# Designing a nanobody against an ArsR family regulator

The target was a bacterial ArsR family transcriptional regulator, possibly a single domain of it.

Target sequence: MYYLSVMKREEQNMAEERRFEILKALAHPTRVEILEILRRGEECVCRIVPAVAGSQPNTSKHLAILKNAGILSTRQEGTMTFYWVVDTRVYEILDLADQMVKRMERERAA

Starting nanobody, numbered sequentially along the chain: QVQLVESGGGLVQVGGSLRLSCVVSGSDFSSYNVGWYRQAPGKRREMVADIYTDGGTVYAGSVKGRFTISRDNAKKTSYLQMNNVKPEDTGVYYCRLTNGHNYWGQGTQVTVSS

Backbone model:
Amino acid sequence: MYYLSVMKREEQNMAEERRFEILKALAHPTRVEILEILRRGEECVCRIVPAVAGSQPNTSKHLAILKNAGILSTRQEGTMTFYWVVDTRVYEILDLADQMVKRMERERAA
Amino acid sequence: QVQLVESGGGLVQVGGSLRLSCVVSGSDFSSYNVGWYRQAPGKRREMVADIYTDGGTVYAGSVKGRFTISRDNAKKTSYLQMNNVKPEDTGVYYCRLTNGHNYWGQGTQVTVSS
């Protein structure tokens, strides 16, 4: 009973930590650009890098951040590396942020 | 070997309805999220709807209120109910399974005519 209660609390704390990791991973304009490209389902690195502003090493760093946060998954196919979003509910977060910004823009223009 | 077979495509009149099916074999279907994507000629593939292992759903803004995604884990099947279809809904519809893996079907053609 007692250590089951402690284990349950630790699992809850780890879940809360993962939520923050997801939010931190979304908080960068380059990573948002990558996610917008991936709305199509999947893309190879060869098509992601030229579509994103910045250098190839910097883009690979951002892909790794998104992967390590559990937002992206990857596979190798020959010499090509493909990425995709595992759970597209991350787009709901981005879209809600967009709606908040649009409301602010309308209020400013009024 | 994971296989996804879409069916139910065809010709449908503007404002009409169509139901697509995606039958999956060779996997524990219940552990995968299911997505429907579409691609019109000369355009990039786009997400239409997703249904998750917990039953939650997400829709593209262009289809919200008109399309409904569902799944039947016992039949290893996902459905896309398309209501009040528009010419811009024309394209090849693909179903997709994902978690740590990413599998695609061959697609089924939907053509909306006036």

Every structure and outcome here was predicted by a model, and none was tested experimentally.

## 1. Arginine 96 to phenylalanine

In the binder's CDR3, Arg96 lay against target Gly41. With phenylalanine there, the variant was a poorer predicted binder than its parent, the starting design. It had no reliable docking position, so any explanation was tentative, but a rigid ring may have fitted this loop less well than a flexible, polar chain.

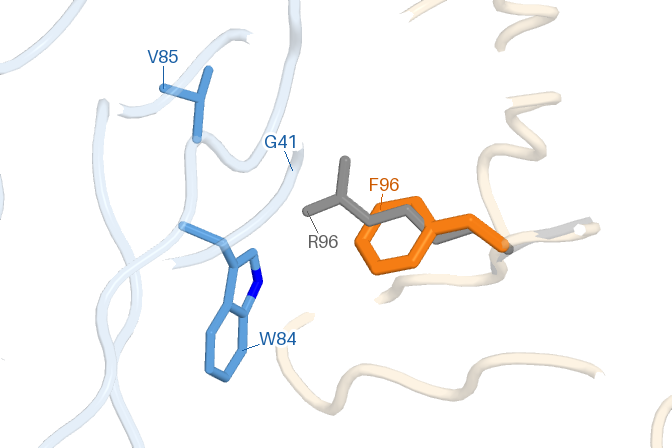
Arginine 96 to phenylalanine on the parent's pose near target Gly41, Trp84 and Val85, with the old side chain gray, the new one orange and target residues blue. Here and below, any dashes link polar atoms that lie close in one sampled model; only those that persist from model to model count as bonds in the text.

## 2. Tyrosine 52 to glutamate, arginine 96 to glutamine, histidine 101 to isoleucine

Tyr52 in CDR2 rested on target Asp87 and Arg89 and hydrogen-bonded to Thr88 and the Arg89 backbone. In CDR3, Arg96 met target Gly41 and His101 grazed Trp84. This variant came out behind in the prediction, with an uncertain placement. Glutamate may have been repelled by Asp87, though no swap was isolated.

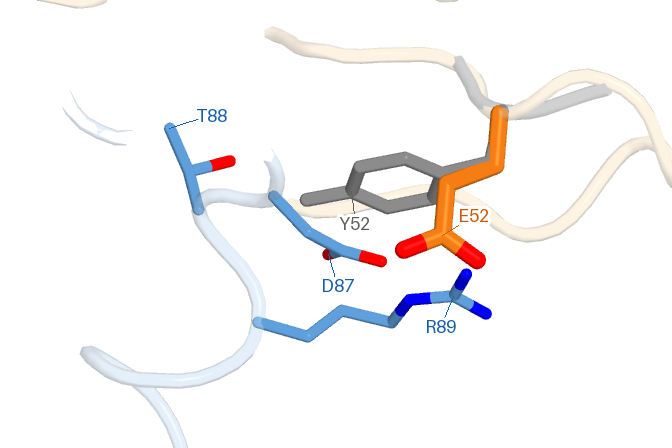
Tyrosine 52 to glutamate on the parent's pose, beside target Asp87, Thr88 and Arg89.

## 3. Tyrosine 52 to tryptophan, asparagine 99 to isoleucine

Tyr52 sat against target Asp87, Thr88 and Arg89, while Asn99 in CDR3 only brushed Ser73, Trp84 and Val86. The pair of swaps was predicted to impair binding, and no dependable complex emerged. Tryptophan may have been too bulky, but isoleucine could also have been responsible.

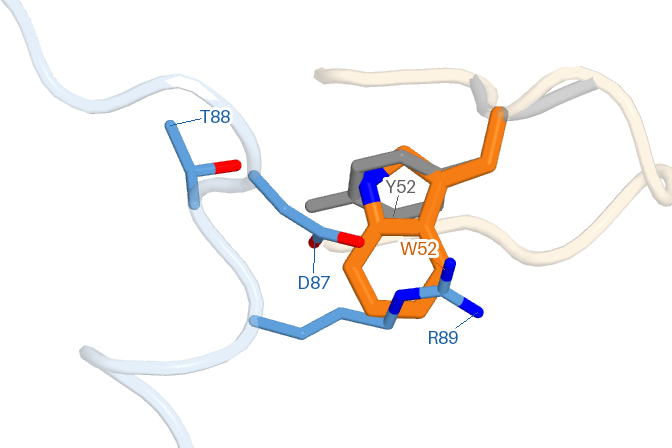
Tyrosine 52 to tryptophan on the parent's pose, beside target Asp87, Thr88 and Arg89.

## 4. Tyrosine 52 to methionine

This swap alone replaced the residue that hydrogen-bonded to target Thr88 and the Arg89 backbone. The variant was a far better predicted binder and became the parent.

Met52 lay against target Asp87, Thr88 and Arg89 without those bonds, suggesting that a snug nonpolar fit mattered more. Elsewhere, binder Met47 formed a backbone bond with target Arg39, Val58 reached Arg89, and Trp104 bonded to Glu42. Binder Arg44 moved away from the like charge of target Arg47, while Gly100 lost its bond to Ser73.

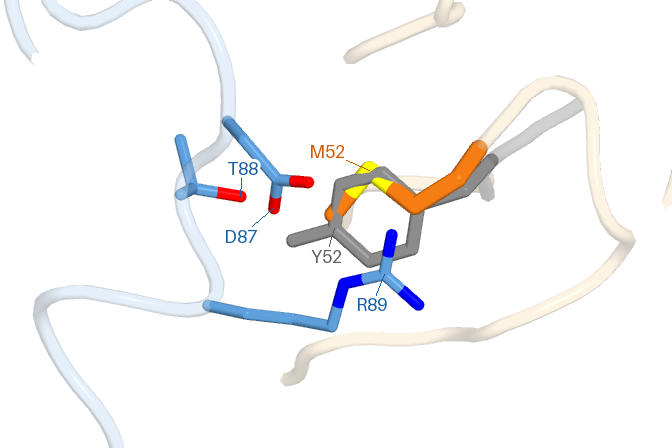
Tyrosine 52 to methionine, with target Asp87, Thr88 and Arg89.

## 5. Methionine 52 to phenylalanine, asparagine 99 to serine

Met52 covered target Asp87, Thr88 and Arg89, and Asn99 lightly touched the region around Trp84. The variant came out ahead in the prediction, and both swaps were carried forward.

Phe52 rested on target Asp87 and Arg89, and the Ser99 backbone bonded to Trp84. Binder Gly100 regained its bond to target Ser73, although Met47 lost its bond to Arg39 and Arg96 its hold on Gly41. A ring without tyrosine's hydroxyl plausibly suited the site, but serine might have shared the credit.

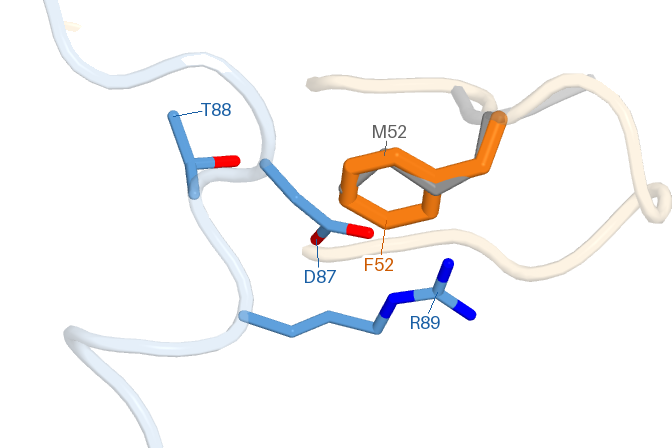
Methionine 52 to phenylalanine, with target Asp87, Thr88 and Arg89.

## 6. Phenylalanine 52 to tyrosine, glycine 56 to leucine, asparagine 102 to phenylalanine

Phe52 lay on target Asp87 and Arg89, and Gly56 in CDR2 had no steady contact. Asn102 in CDR3 bonded to target Glu42 and the Gly41 backbone and leaned on Trp84. Predicted binding was severely impaired, and the docking was unreliable. Restoring tyrosine may have undone earlier gains, though either added bulky residue could have contributed.

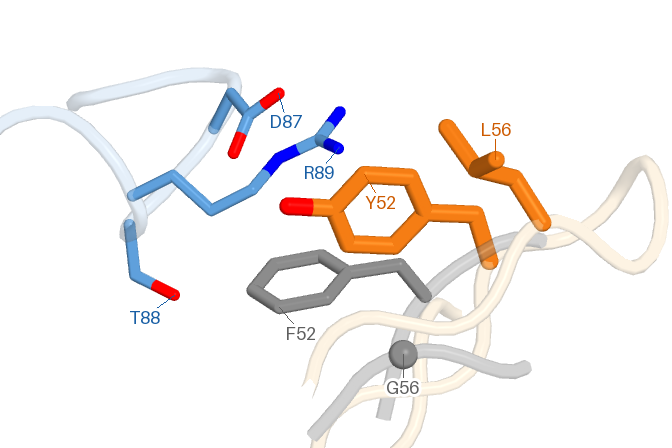
Phenylalanine 52 to tyrosine and glycine 56 to leucine, with target Asp87, Thr88 and Arg89.

## 7. Glycine 100 to histidine

Gly100 in CDR3 bonded through its backbone to target Ser73. Histidine made a poorer predicted binder. The bond survived, and binder Arg96 even regained target Gly41, so the contacts did not explain the loss. The loop may have needed glycine's flexibility.

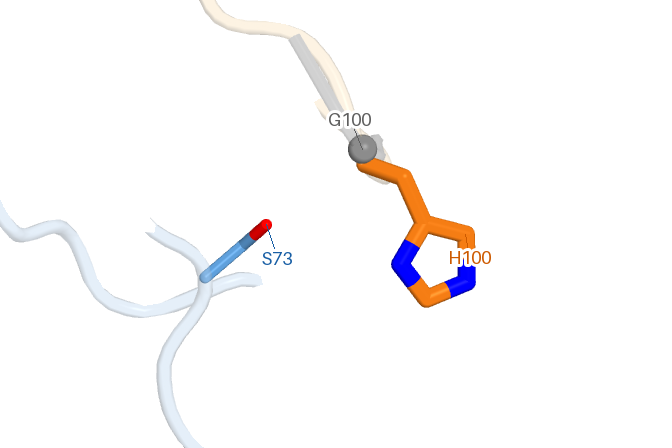
Glycine 100 to histidine, beside target Ser73.

## 8. Phenylalanine 52 to leucine, aspartate 54 to threonine, glycine 100 to proline

Phe52 contacted target Asp87 and Arg89, Asp54 in CDR2 formed a salt bridge with Arg89, and Gly100 bonded to Ser73. The variant fell far behind in the prediction and could not be placed with confidence. Threonine removed the bridging charge and proline restricted the backbone, so the result said little about leucine itself.

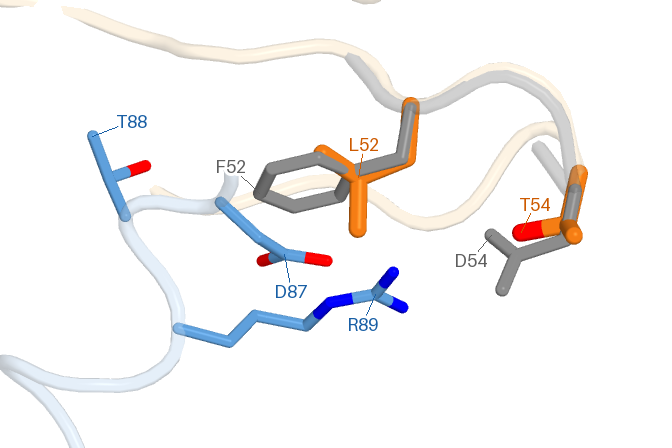
Phenylalanine 52 to leucine and aspartate 54 to threonine on the parent's pose, near target Asp87, Thr88 and Arg89.

## 9. Glycine 100 to leucine, asparagine 102 to aspartate

Gly100 held target Ser73, while Asn102 engaged Gly41, Glu42 and Trp84. Together the swaps were predicted to impair binding.

Leu100 lost the Ser73 bond and only skimmed Trp84. Asp102 touched target Glu42 and Trp84 and bonded to the Glu42 backbone, but brought two negative charges together. Binder Tyr37, Arg45 and Thr98 also lost contacts with target Gly41, Arg40 and Trp84, respectively. Repulsion and a disturbed loop were both plausible causes.

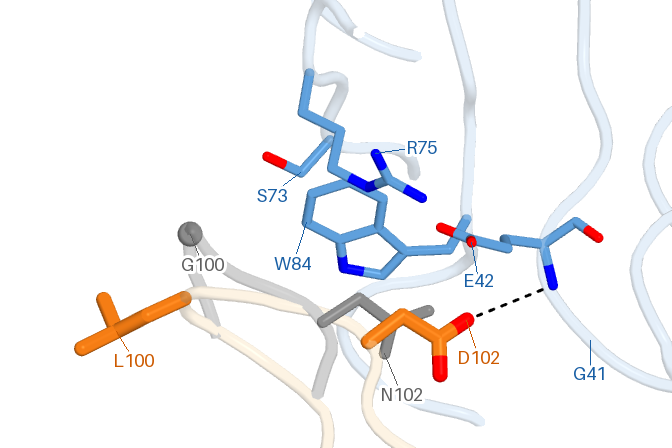
Asparagine 102 to aspartate and glycine 100 to leucine, with target Gly41, Glu42, Ser73, Arg75 and Trp84.

## 10. Phenylalanine 52 to aspartate

The Phe52 ring lay across target Asp87 and Arg89. Aspartate gave a much poorer predicted binder, with no trustworthy docking. Although it might have paired with Arg89, it probably covered too little surface and put a negative charge near Asp87.

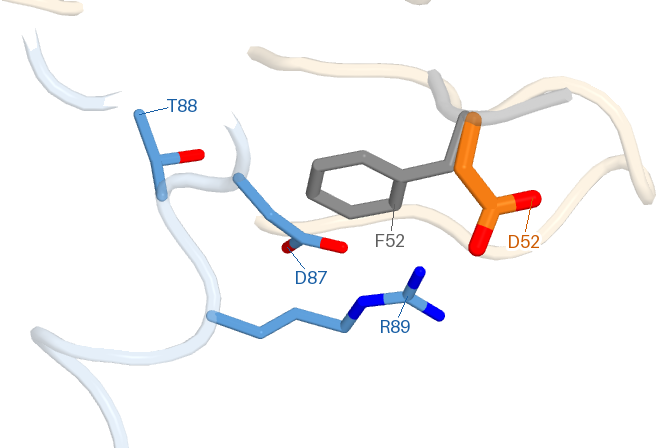
Phenylalanine 52 to aspartate on the parent's pose, beside target Asp87, Thr88 and Arg89.

## 11. Asparagine 33 to threonine, aspartate 50 to serine, threonine 98 to isoleucine

Asn33 in CDR1 hydrogen-bonded to the target's Val86 backbone, Asp50 in CDR2 to Thr88, and Thr98 in CDR3 to Trp84. The variant came out far behind in the prediction, its position unresolved. Disturbing these neighboring bonds together may have been too much, but no single cause could be assigned.

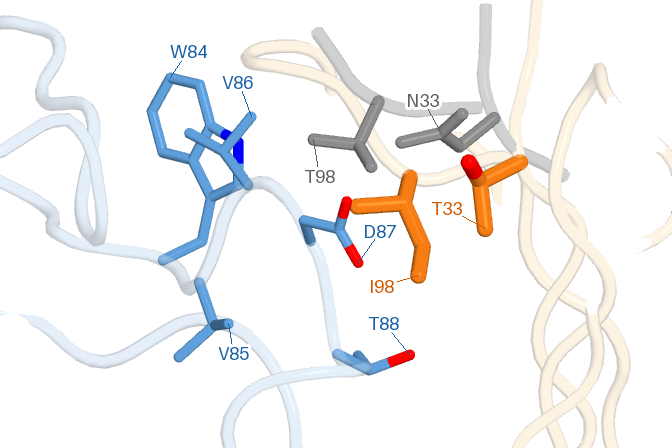
Threonine 98 to isoleucine and asparagine 33 to threonine, with target Trp84, Val85, Val86, Asp87 and Thr88.

## 12. Aspartate 50 to serine

Asp50 both touched and hydrogen-bonded to target Thr88. On its own, this swap was predicted to impair binding.

Ser50 hardly reached Thr88, probably because it was too short. Binder Thr98 switched its bond from target Trp84 to the Val86 backbone, Arg96 regained Gly41, and Trp104 stopped resting on Glu42. The loss was smaller than in variant 11, suggesting that the other swaps there had added to it.

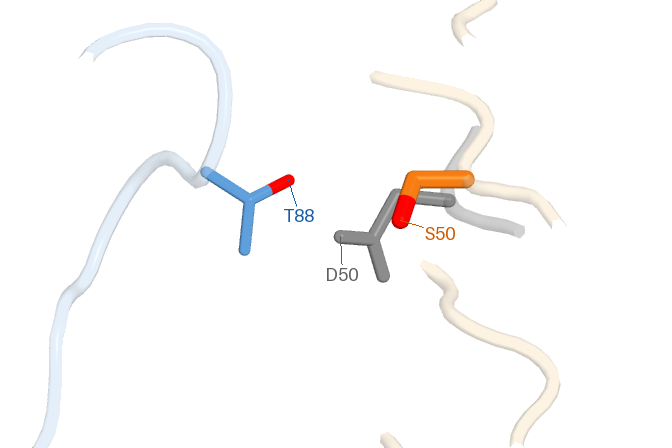
Aspartate 50 to serine, beside target Thr88.

## 13. Phenylalanine 52 to arginine, arginine 96 to lysine, serine 99 to tryptophan

Phe52 rested on target Asp87 and Arg89, Arg96 grazed Gly41, Val85 and Thr88, and the Ser99 backbone bonded to Trp84. The result was a far poorer predicted binder with no settled position. Arginine at 52 may have been repelled by target Arg89, or the new tryptophan may have crowded Trp84.

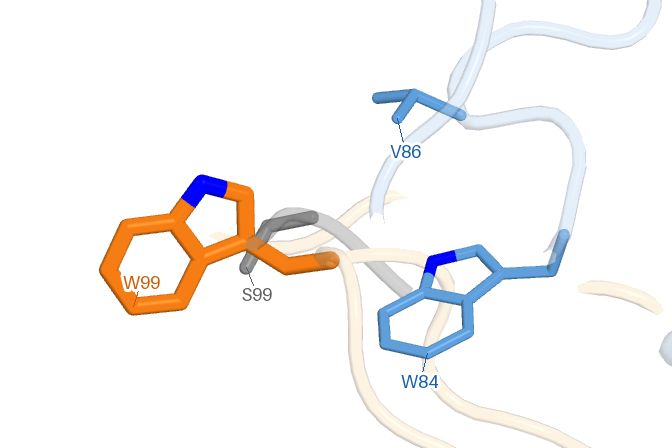
Serine 99 to tryptophan on the parent's pose, near target Trp84 and Val86.

## 14. Aspartate 54 to lysine

Asp54 formed the salt bridge with target Arg89. Reversing its charge was predicted to impair binding greatly, and left the docking uncertain. Attraction had most likely become repulsion, and because the swap stood alone, the loss could be traced to this position.

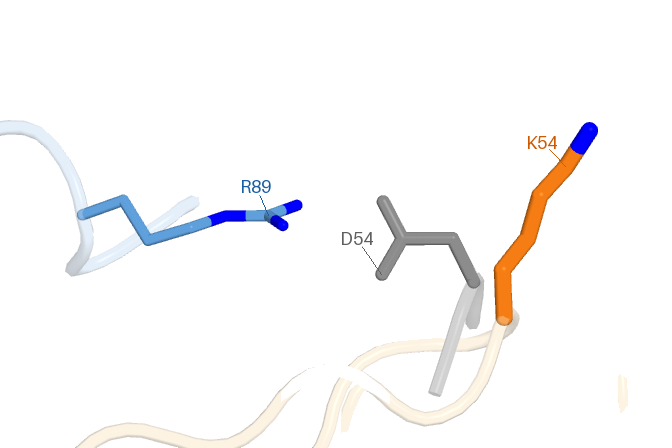
Aspartate 54 to lysine on the parent's pose, beside target Arg89.

## 15. Asparagine 33 to phenylalanine, phenylalanine 52 to arginine

Asn33 bonded to the target's Val86 backbone, and Phe52 lay on Asp87 and Arg89. The prediction put this variant far behind, without a credible complex. A phenylalanine side chain could not supply the Val86 bond, and arginine again brought positive charge toward Arg89. Either could have been responsible.

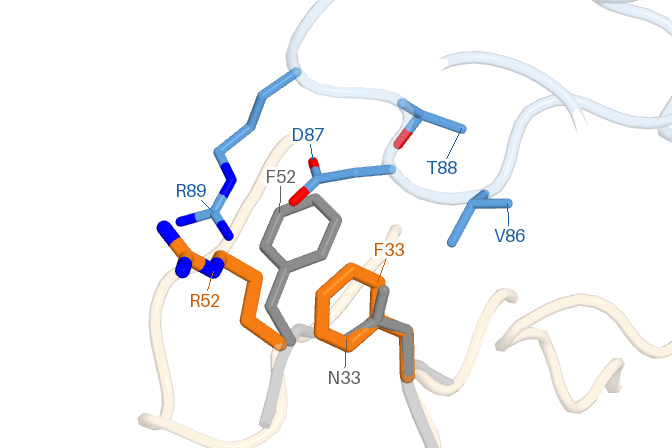
Phenylalanine 52 to arginine and asparagine 33 to phenylalanine on the parent's pose, with target Val86, Asp87, Thr88 and Arg89.

## 16. Phenylalanine 52, arginine 96 and glycine 100 to lysine

Phe52 contacted target Asp87 and Arg89, Arg96 lightly touched Gly41, Val85 and Thr88, and Gly100 bonded to Ser73. This was a much poorer predicted binder, and its placement was doubtful. Added positive charge near target Arg89 and Arg75 may have been unwelcome, though the swaps could not be separated.

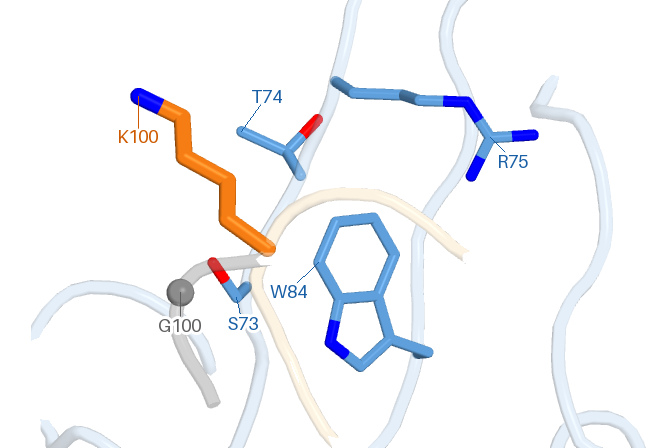
Glycine 100 to lysine on the parent's pose, near target Ser73, Thr74, Arg75 and Trp84.

## 17. Threonine 98 to valine, serine 99 to asparagine, asparagine 102 to leucine

Thr98 and the Ser99 backbone bonded to target Trp84, while Asn102 bonded to Gly41 and Glu42 and leaned on Trp84. The combination was predicted to improve binding, and all three swaps were kept.

Val98 and Asn99 made only light contact around target Trp84 and Val86, and Leu102 lay against Glu42 and Trp84. Binder Arg96 now rested on target Gly41 and bonded to the backbones of Gly41 and Val85, while Trp104 no longer lay against Glu42. Nonpolar contact around Trp84 and a better-seated Arg96 may have outweighed the lost bonds, but no swap could be credited alone.

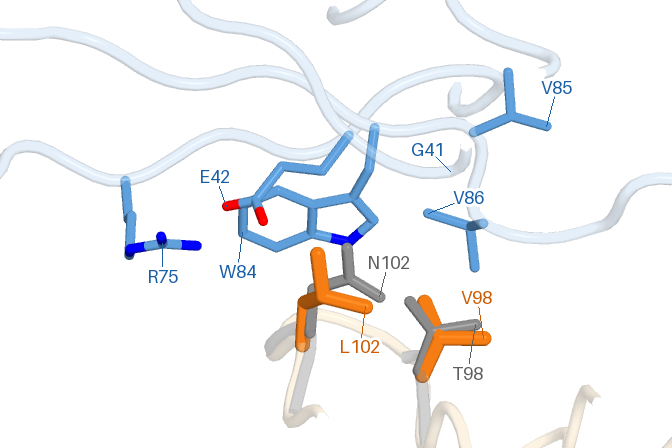
Asparagine 102 to leucine and threonine 98 to valine, with target Gly41, Glu42, Arg75, Trp84, Val85 and Val86.

## What the predictions favored

Variant 17 was the best overall, a far better predicted binder than the start, with a confidently modelled interface. It differed from the start only by Phe52, Val98 and Leu102, since position 99 had returned to asparagine.

Final sequence: QVQLVESGGGLVQVGGSLRLSCVVSGSDFSSYNVGWYRQAPGKRREMVADIFTDGGTVYAGSVKGRFTISRDNAKKTSYLQMNNVKPEDTGVYYCRLVNGHLYWGQGTQVTVSS

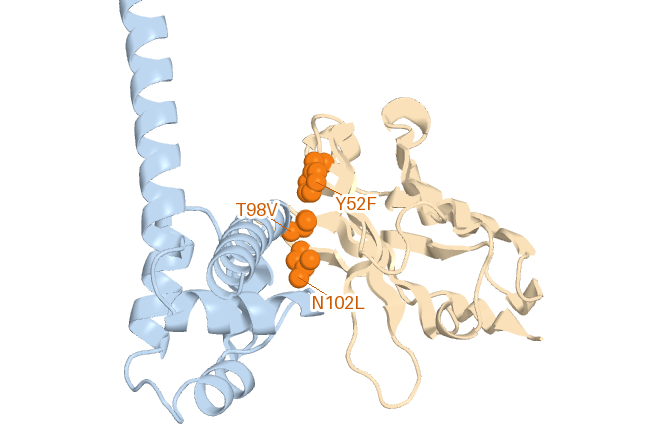
The final complex, with the target pale blue, the binder pale orange and side chains that differ from the start as orange spheres.

Around the target's Asp87 to Arg89 stretch, the predictions favored phenylalanine or methionine at binder position 52, flanked by Asp50 to bond with Thr88 and Asp54 to pair with Arg89. Single swaps gave the clearest warnings: aspartate at 52, serine at 50 and lysine at 54. Every other variant with a charge at 52 also fell behind.

In CDR3, they favored Arg96 reaching the backbones of target Gly41 and Val85, and a small, flexible Gly100 beside Ser73. Val98 and Leu102 suited the Trp84 region as part of a combination, whereas a negative charge near Glu42 looked best avoided.

Binder Asn33, bonded to the target's Val86 backbone, also appeared worth keeping. The remaining contacts came from positions that were never varied: binder Val58 against target Glu92, and framework Tyr37, Arg44, Arg45 and Trp104 along the target's Arg40 to Glu42 stretch.